Scientist: The target is [Ribosomal protein bS18]-alanine N-acetyltransferase from Eubacteriales: MQRWYVDPTEESEIAAIARLEKEIFPDAWSERAVKESWIQNQTILLTLREGEEKRIIGYAILYYVLDEAEIARIAVRSETRRCGAGTYLFSEILRICREKQITKILLDVRQSNQAAIAFYRRQGFVEDGIRKCFYEHPKEDAVLMSMETDCQIMH

The starting minibinder is: RLAEDYLKLFFRAFIREYFGVKDPFVTGKTWQDPGDPNTYYLRYEHRGKEYLLILRDGKFYAEER

Backbone model:
């Protein structure tokens, strides 16, 4: 039996994703915001499930324009991160991006979130620069990161 | 109202086409016109010149400042 499953998010899952969003983030997106992203064209919304019960343990929200995508949100339950669930979710994001002929994935992340920055580096992202005072509540700089999807993977 | 992340991608696409830049370096924040909800702006520097980039009703414009 496969451990992890990644599928396009269904409308019936939006409430569950919004609940998980509130569990993980102090500045959580509302259920309305998640649904609006789900409806919007040029959006990739994925649900990550685990085990025989197919429990929702994570999700990703990306926007794309032409050949570039932005990770707007990516989340995995904390107890499952050390088990490779985040890497699995990202490998599926990368596969879908390549199918859509997306050649570059971008993101912004709070400078203080060193765990996320380290995770993105392990996936092949590089730091491109700083967006000063980009985040609020509290105000904080963002680290701008990107990766090219067409690069050959050395591993 | 469009999300900031989506506007970032739109303006990057415009910069690539208008200025011929393969990988634009965009650090500024977009802002919405206070009187027109369908208009967004971004300040962008190209080769030492400042531009105001405008997305209005789905069309892009650039004004040198």
């Amino acid at each position: 039996m496969q451990r992890w499953y990644v599928d396009p998010t269904e409308e019936s899952e939006i409430a569950a994703i919004a609940r998980l969003e509130k569990e993980i983030f102090p500045d959580a997106w509302s259920e309305r915001a998640v649904k609006e992203s789900w409806i919007q064209n040029q959006t990739i919304l994925l649900t990550l499930r685990e085990g025989e019960e197919k429990r929702i343990i994570g999700y990703a929200i990306l926007y794309y324009v032409l050949d570039e995508a932005e990770i707007a949100r990516i989340a995995v339950r904390s107890e499952t991160r050390r088990c490779g669930a985040g890497t699995y979710l990202f490998s599926e994001i990368l596969r879908i991006c390549r199918e859509k002929q997306i050649t570059k994935i971008l993101l912004d992340v709070r400078q203080s979130n060193q765990a996320a920055i380290a995770f993105y580096r392990r996936q092949g992202f590089v730091e491109d620069g700083i967006r000063k005072c980009f985040y609020e509540h509290p105000k904080e700089d963002a680290v701008l990161m990107s990766m090219e999807t067409d690069c050959q993977i050395m591993h | 109202r469009l999300a900031e992340d989506y506007l970032k991608l739109f303006f990057r696409a415009f910069i690539r086409e208008y200025f011929g830049v393969k990988d634009p370096f965009v650090t500024g924040k977009t802002w919405q016109d206070p009187g027109d909800p369908n208009t967004y702006y971004l300040r962008y520097e190209h080769r030492g010149k400042e531009y105001l980039l405008i997305l209005r009703d789905g069309k892009f414009y650039a004004e040198e400042r």

Colleague: All structures and effects on binding here are computed predictions, not measurements.

Scientist: How does R to W at position 12 of the binder change binding?

Colleague: It sharply erodes predicted binding. R12, in the binder's first helix, forms a salt bridge with target E68 and rests against L106. With tryptophan, the binder has no reliable placement, plausibly because the charge pairing is gone.

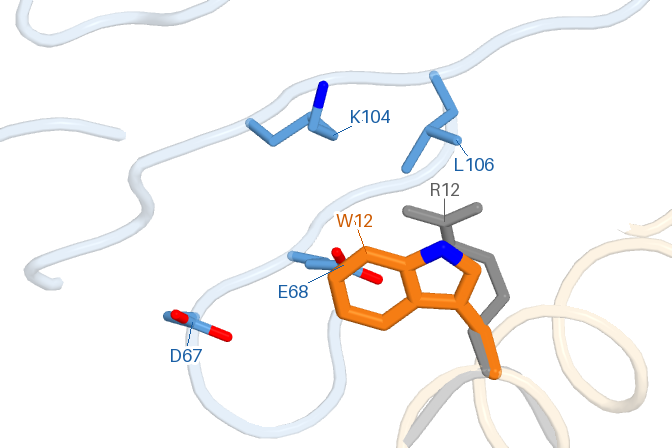
R (gray) to W (orange) at position 12, overlaid on the earlier pose, with target D67, E68, K104 and L106 in blue. Each close-up shows one of several predicted models, with close polar atoms joined by dashes; some don't hold up in repeat predictions, and the text doesn't count them.

Scientist: Does E to D at position 4 cost us anything?

Colleague: Yes, much of the predicted binding is lost. E4, on the same helix, pairs with target R131 and touches F134. Aspartate keeps the charge, yet the complex becomes uncertain, suggesting that it is too short to reach these partners.

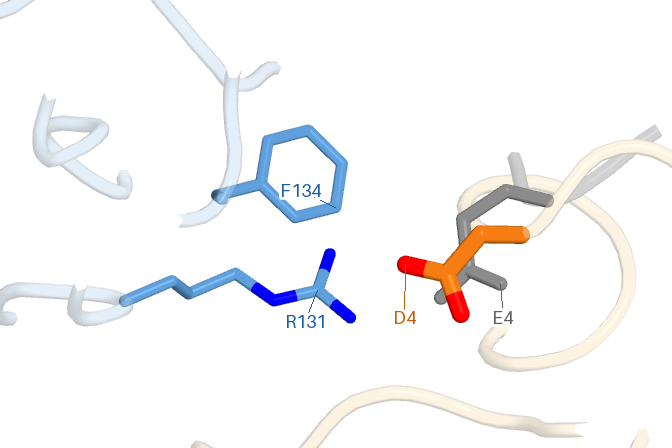
E to D at position 4, overlaid on the earlier pose, with target R131 and F134.

Scientist: Would A to Y at position 3 compromise the binder's hold?

Colleague: Unlikely; the predicted hold stays about the same. This loop alanine touches target Y63, whereas tyrosine finds no consistent partner. Binder L2 takes over against Y63, perhaps compensating, while binder D5 stops packing against target E70.

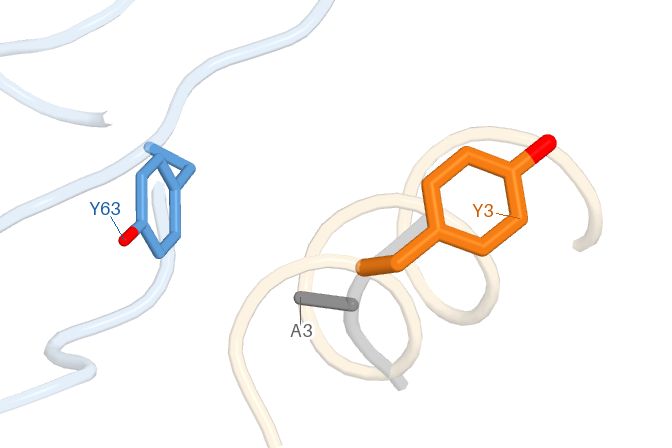
A to Y at position 3, with target Y63.

Scientist: Would the variant with L to M at position 9 bind better or worse than the running best?

Colleague: Far worse, as modelled. From the helix, L9 nestles among target strand residues Y63, Y64, V65, E68, A69 and E70. Methionine is also hydrophobic but yields no dependable arrangement, so leucine's shape may matter.

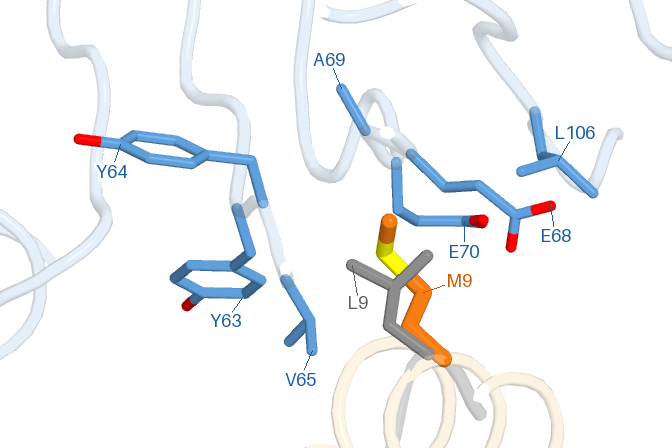
L to M at position 9, overlaid on the earlier pose, with target Y63, V65 and E70.

Scientist: Does R to Q at position 12 make a better or a worse binder?

Colleague: A much worse one in the prediction, with no clear docking. Glutamine can hydrogen bond but cannot replace the salt bridge to target E68. Like tryptophan it is neutral, which points to a need for positive charge.

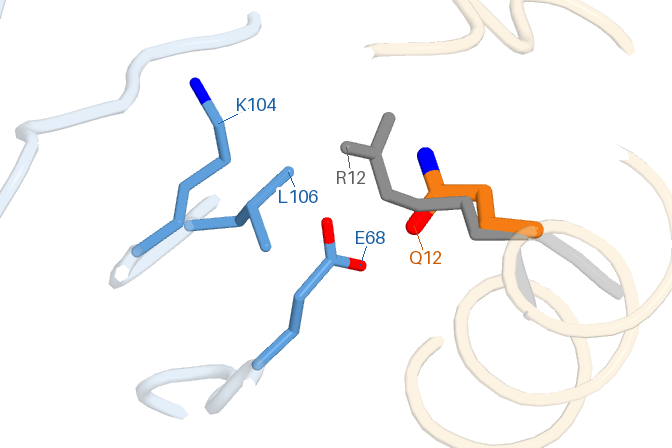
R to Q at position 12, overlaid on the earlier pose, with target E68, K104 and L106.

Scientist: Does L to N at position 9 improve binding?

Colleague: No, predicted binding is far worse, and the placement is unreliable. Asparagine is near leucine in size, but its polar amide probably suits the surface around target Y63 and V65 poorly.

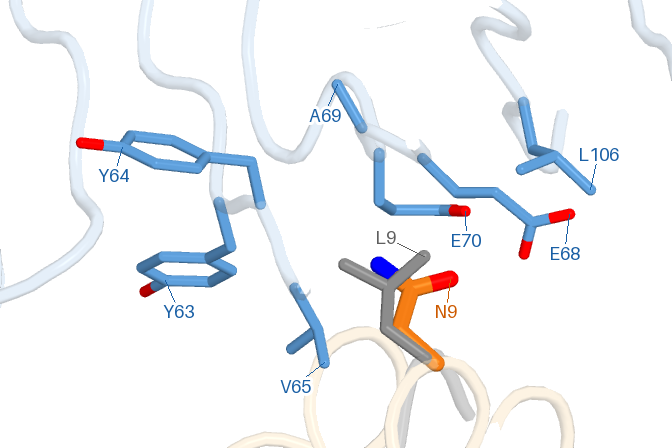
L to N at position 9, overlaid on the earlier pose, with target Y63, V65 and A69.

Scientist: What does Y to R at position 6 do to binding?

Colleague: It is expected to erode it severely. Y6 lies on the helix against target Q42, Y63 and V65. Arginine leaves the complex unresolved, perhaps because a flexible, charged chain cannot replace the ring's broad packing surface.

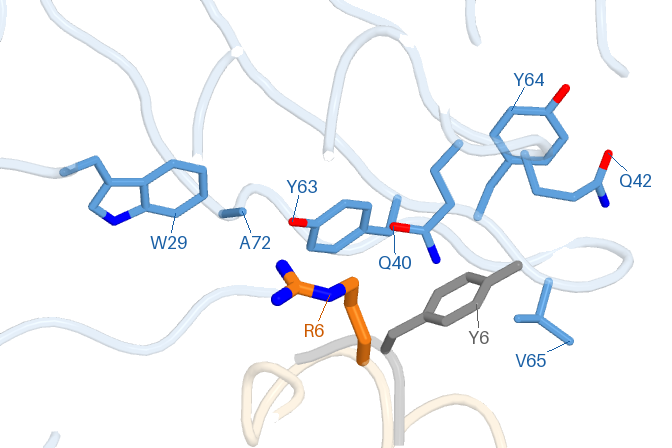
Y to R at position 6, overlaid on the earlier pose, with target Q42, Y63 and V65.

Scientist: Is there a cost to K to T at position 29?

Colleague: No real cost; predicted binding holds. This loop lysine leans on target F134 and hydrogen bonds to its backbone. Threonine only grazes target R131 and F134, so the lysine's contacts seem dispensable. The mutation is not kept.

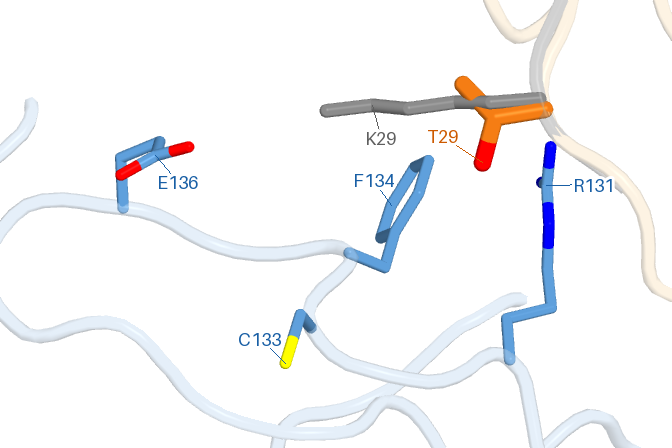
K to T at position 29, with target R131, C133, F134 and E136.

Scientist: Would L to I at position 9 loosen the hold?

Colleague: Yes, the modelled hold suffers badly, with no trustworthy placement. Isoleucine moves leucine's branch next to the backbone, which may spoil the fit against the target strands despite the identical size.

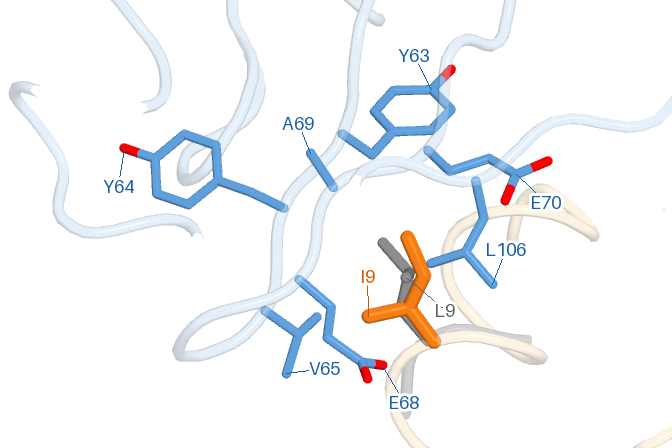
L to I at position 9, overlaid on the earlier pose, with target Y63, V65 and E70.

Scientist: Is L to F at position 9 better or worse than the running best?

Colleague: Far worse in predicted binding, and no convincing complex emerges. The rigid ring may be too bulky for the space leucine fills between target V65 and E70.

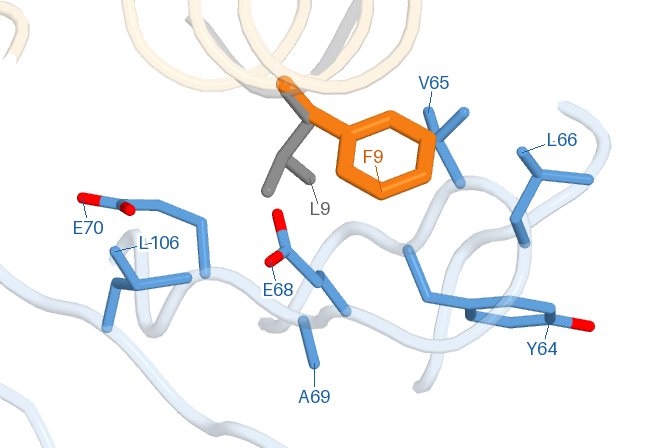
L to F at position 9, overlaid on the earlier pose, with target V65, A69 and E70.

Scientist: Do we get a better or a worse binder from A to M at position 3?

Colleague: Neither; it is predicted to stay comparable. Methionine touches target Y63 as alanine does. Together with the tyrosine variant, this suggests a tolerant position where extra bulk earns little, and alanine stays.

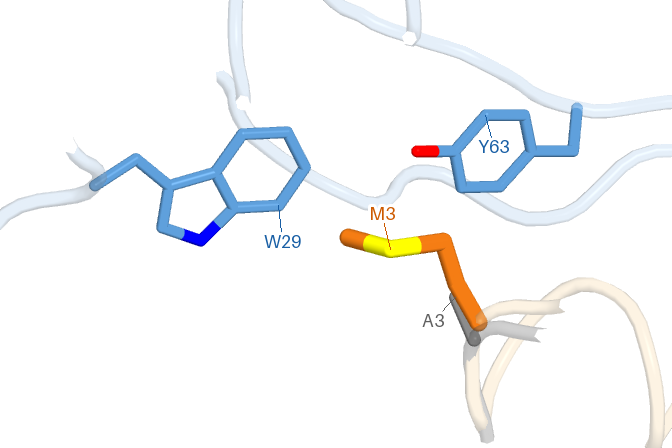
A to M at position 3, with target W29 and Y63.

Scientist: Does L to E at position 9 help binding?

Colleague: No, computed binding is much worse, and the docking is uncertain. Glutamate would replace leucine's hydrophobic packing with a negative charge beside target E68 and E70, which probably repel it.

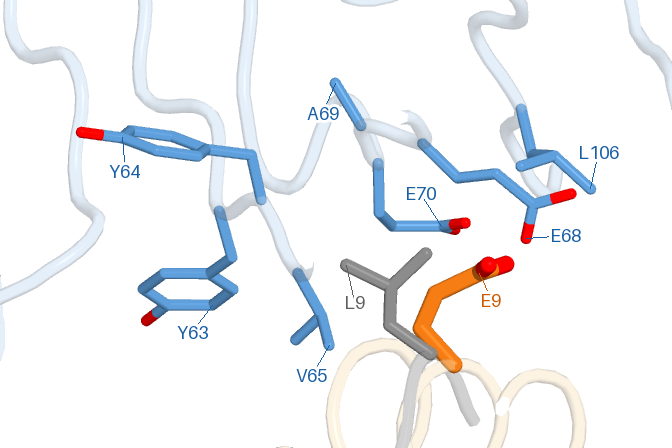
L to E at position 9, overlaid on the earlier pose, with target V65, E68 and E70.

Scientist: How does Y to V at position 6 affect binding?

Colleague: It greatly weakens predicted binding, leaving no settled arrangement. Valine is hydrophobic but probably too short to span target Q42, Y63 and V65. Both it and arginine lack tyrosine's aromatic ring.

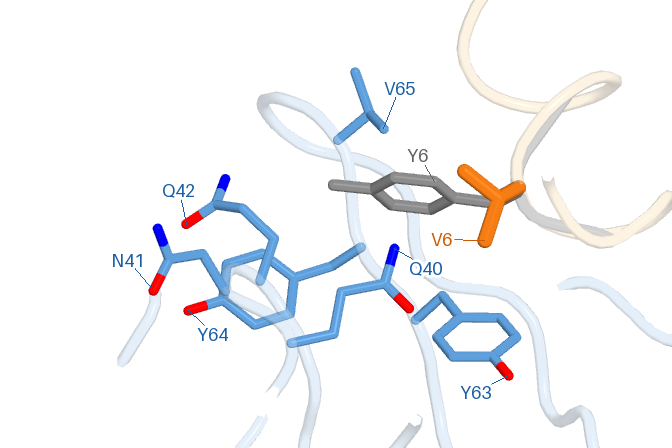
Y to V at position 6, overlaid on the earlier pose, with target Q42, Y63 and V65.

Scientist: Do we lose anything with D to Y at position 23?

Colleague: Yes, a large loss of binding is predicted. D23, in a binder loop, forms a salt bridge with target K104. Tyrosine cannot supply that charge, which may be why the binder no longer docks convincingly.

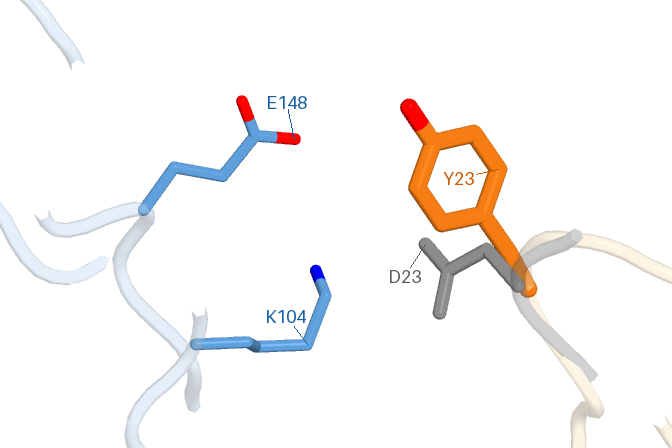
D to Y at position 23, overlaid on the earlier pose, with target K104 and E148.

Scientist: Would F to I at position 25 compromise the hold?

Colleague: Unlikely; the hold is predicted to tighten. In this binder loop, phenylalanine lies against target G129, while isoleucine meets D128. The smaller side chain may sit more comfortably, though that shift alone does not explain the gain. This variant replaces the starting design as the running best.

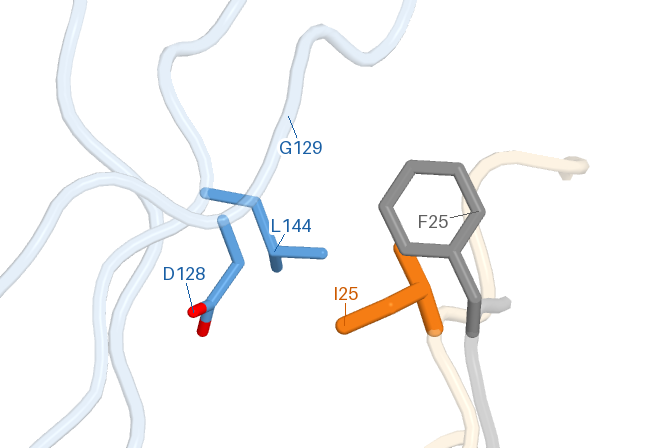
F to I at position 25, with target D128, G129 and L144.

Scientist: With I25 in place, would L to E at position 9 bind better or worse than the running best?

Colleague: Far worse again in the prediction, with no credible placement. The loop mutation apparently cannot offset trading leucine's packing for an acid near target E68 and E70.

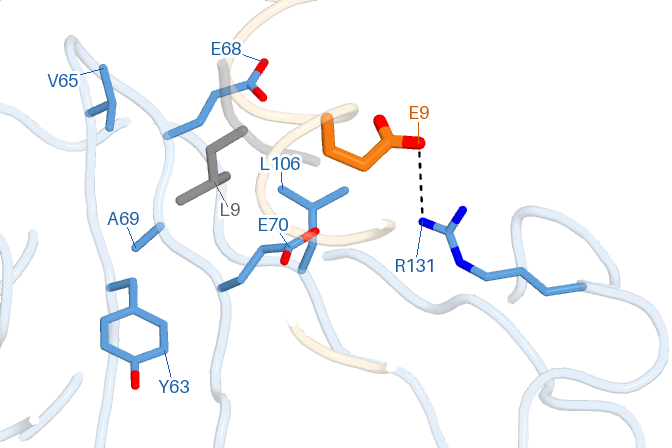
L to E at position 9, with target Y63, V65, E68 and E70.

Scientist: Does F to L at position 10 turn this into a better or a worse binder?

Colleague: A better binder, as modelled. Both side chains reach from the helix to target V65, so the contacts leave the gain unexplained, although leucine may fit with less crowding. The running best now carries L10 and I25.

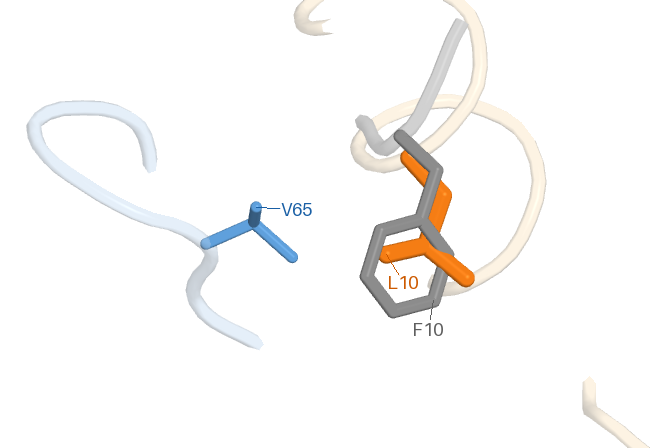
F to L at position 10, with target V65.

Scientist: Does D to P at position 5 improve binding?

Colleague: Yes, predicted binding improves. D5 touches target Y63, E70 and A72, but puts its negative charge close to E70 and D108. Proline keeps the packing and presumably relieves the repulsion, and its ring is often tolerated near the start of a helix. Elsewhere, binder K29 gains a salt bridge with target E136, while binder E4 comes near the like-charged target D108. P5 is kept.

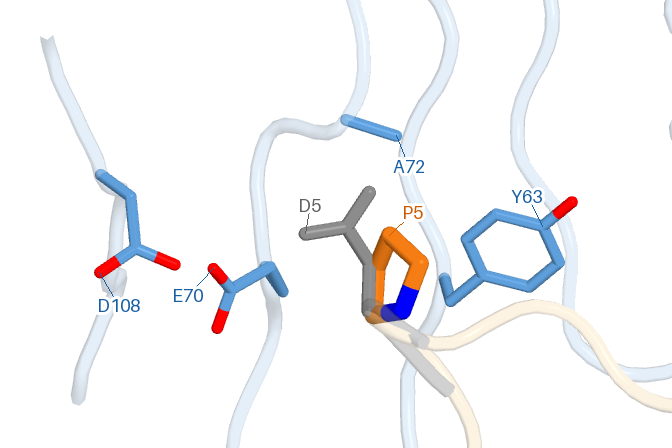
D to P at position 5, with target Y63, E70, A72 and D108.

Scientist: Which design is best overall?

Colleague: The one combining P5, L10 and I25. Its interface is confidently modelled, and it is predicted to bind far better than the start: RLAEPYLKLLFRAFIREYFGVKDPIVTGKTWQDPGDPNTYYLRYEHRGKEYLLILRDGKFYAEER

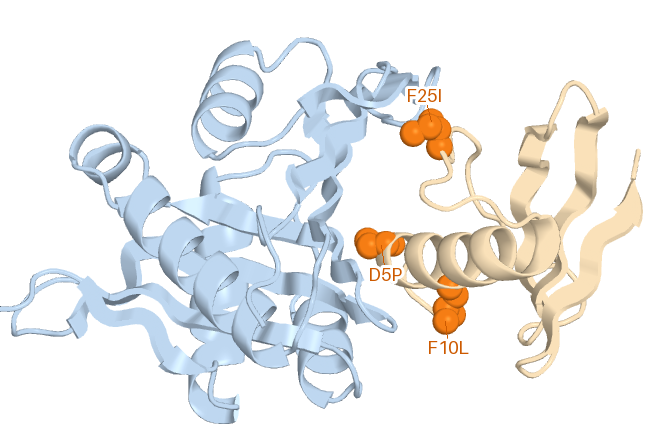
The final complex, with the target pale blue, the binder pale orange and the side chains that differ from the start as orange spheres.

Scientist: What does this target want from a binder?

Colleague: The predictions favor a helix fitted closely to the target strands around Y63 and V65, with tyrosine at binder position 6 and leucine at 9. Even similar hydrophobic side chains fare badly at 9. Around that core, they favor complementary charges with enough reach: binder E4 for target R131, R12 for E68, and D23 for K104. Binder K8 and R16 also pair with target acids, though no variant tests them.

They prefer leucine at 10 and isoleucine at 25 over phenylalanine, and proline over aspartate at 5, while positions 3 and 29 appear more forgiving. They argue against shortening E4, neutralizing R12 or D23, removing the ring of Y6, or placing an acid at binder position 5 or 9, next to the target's own acidic residues.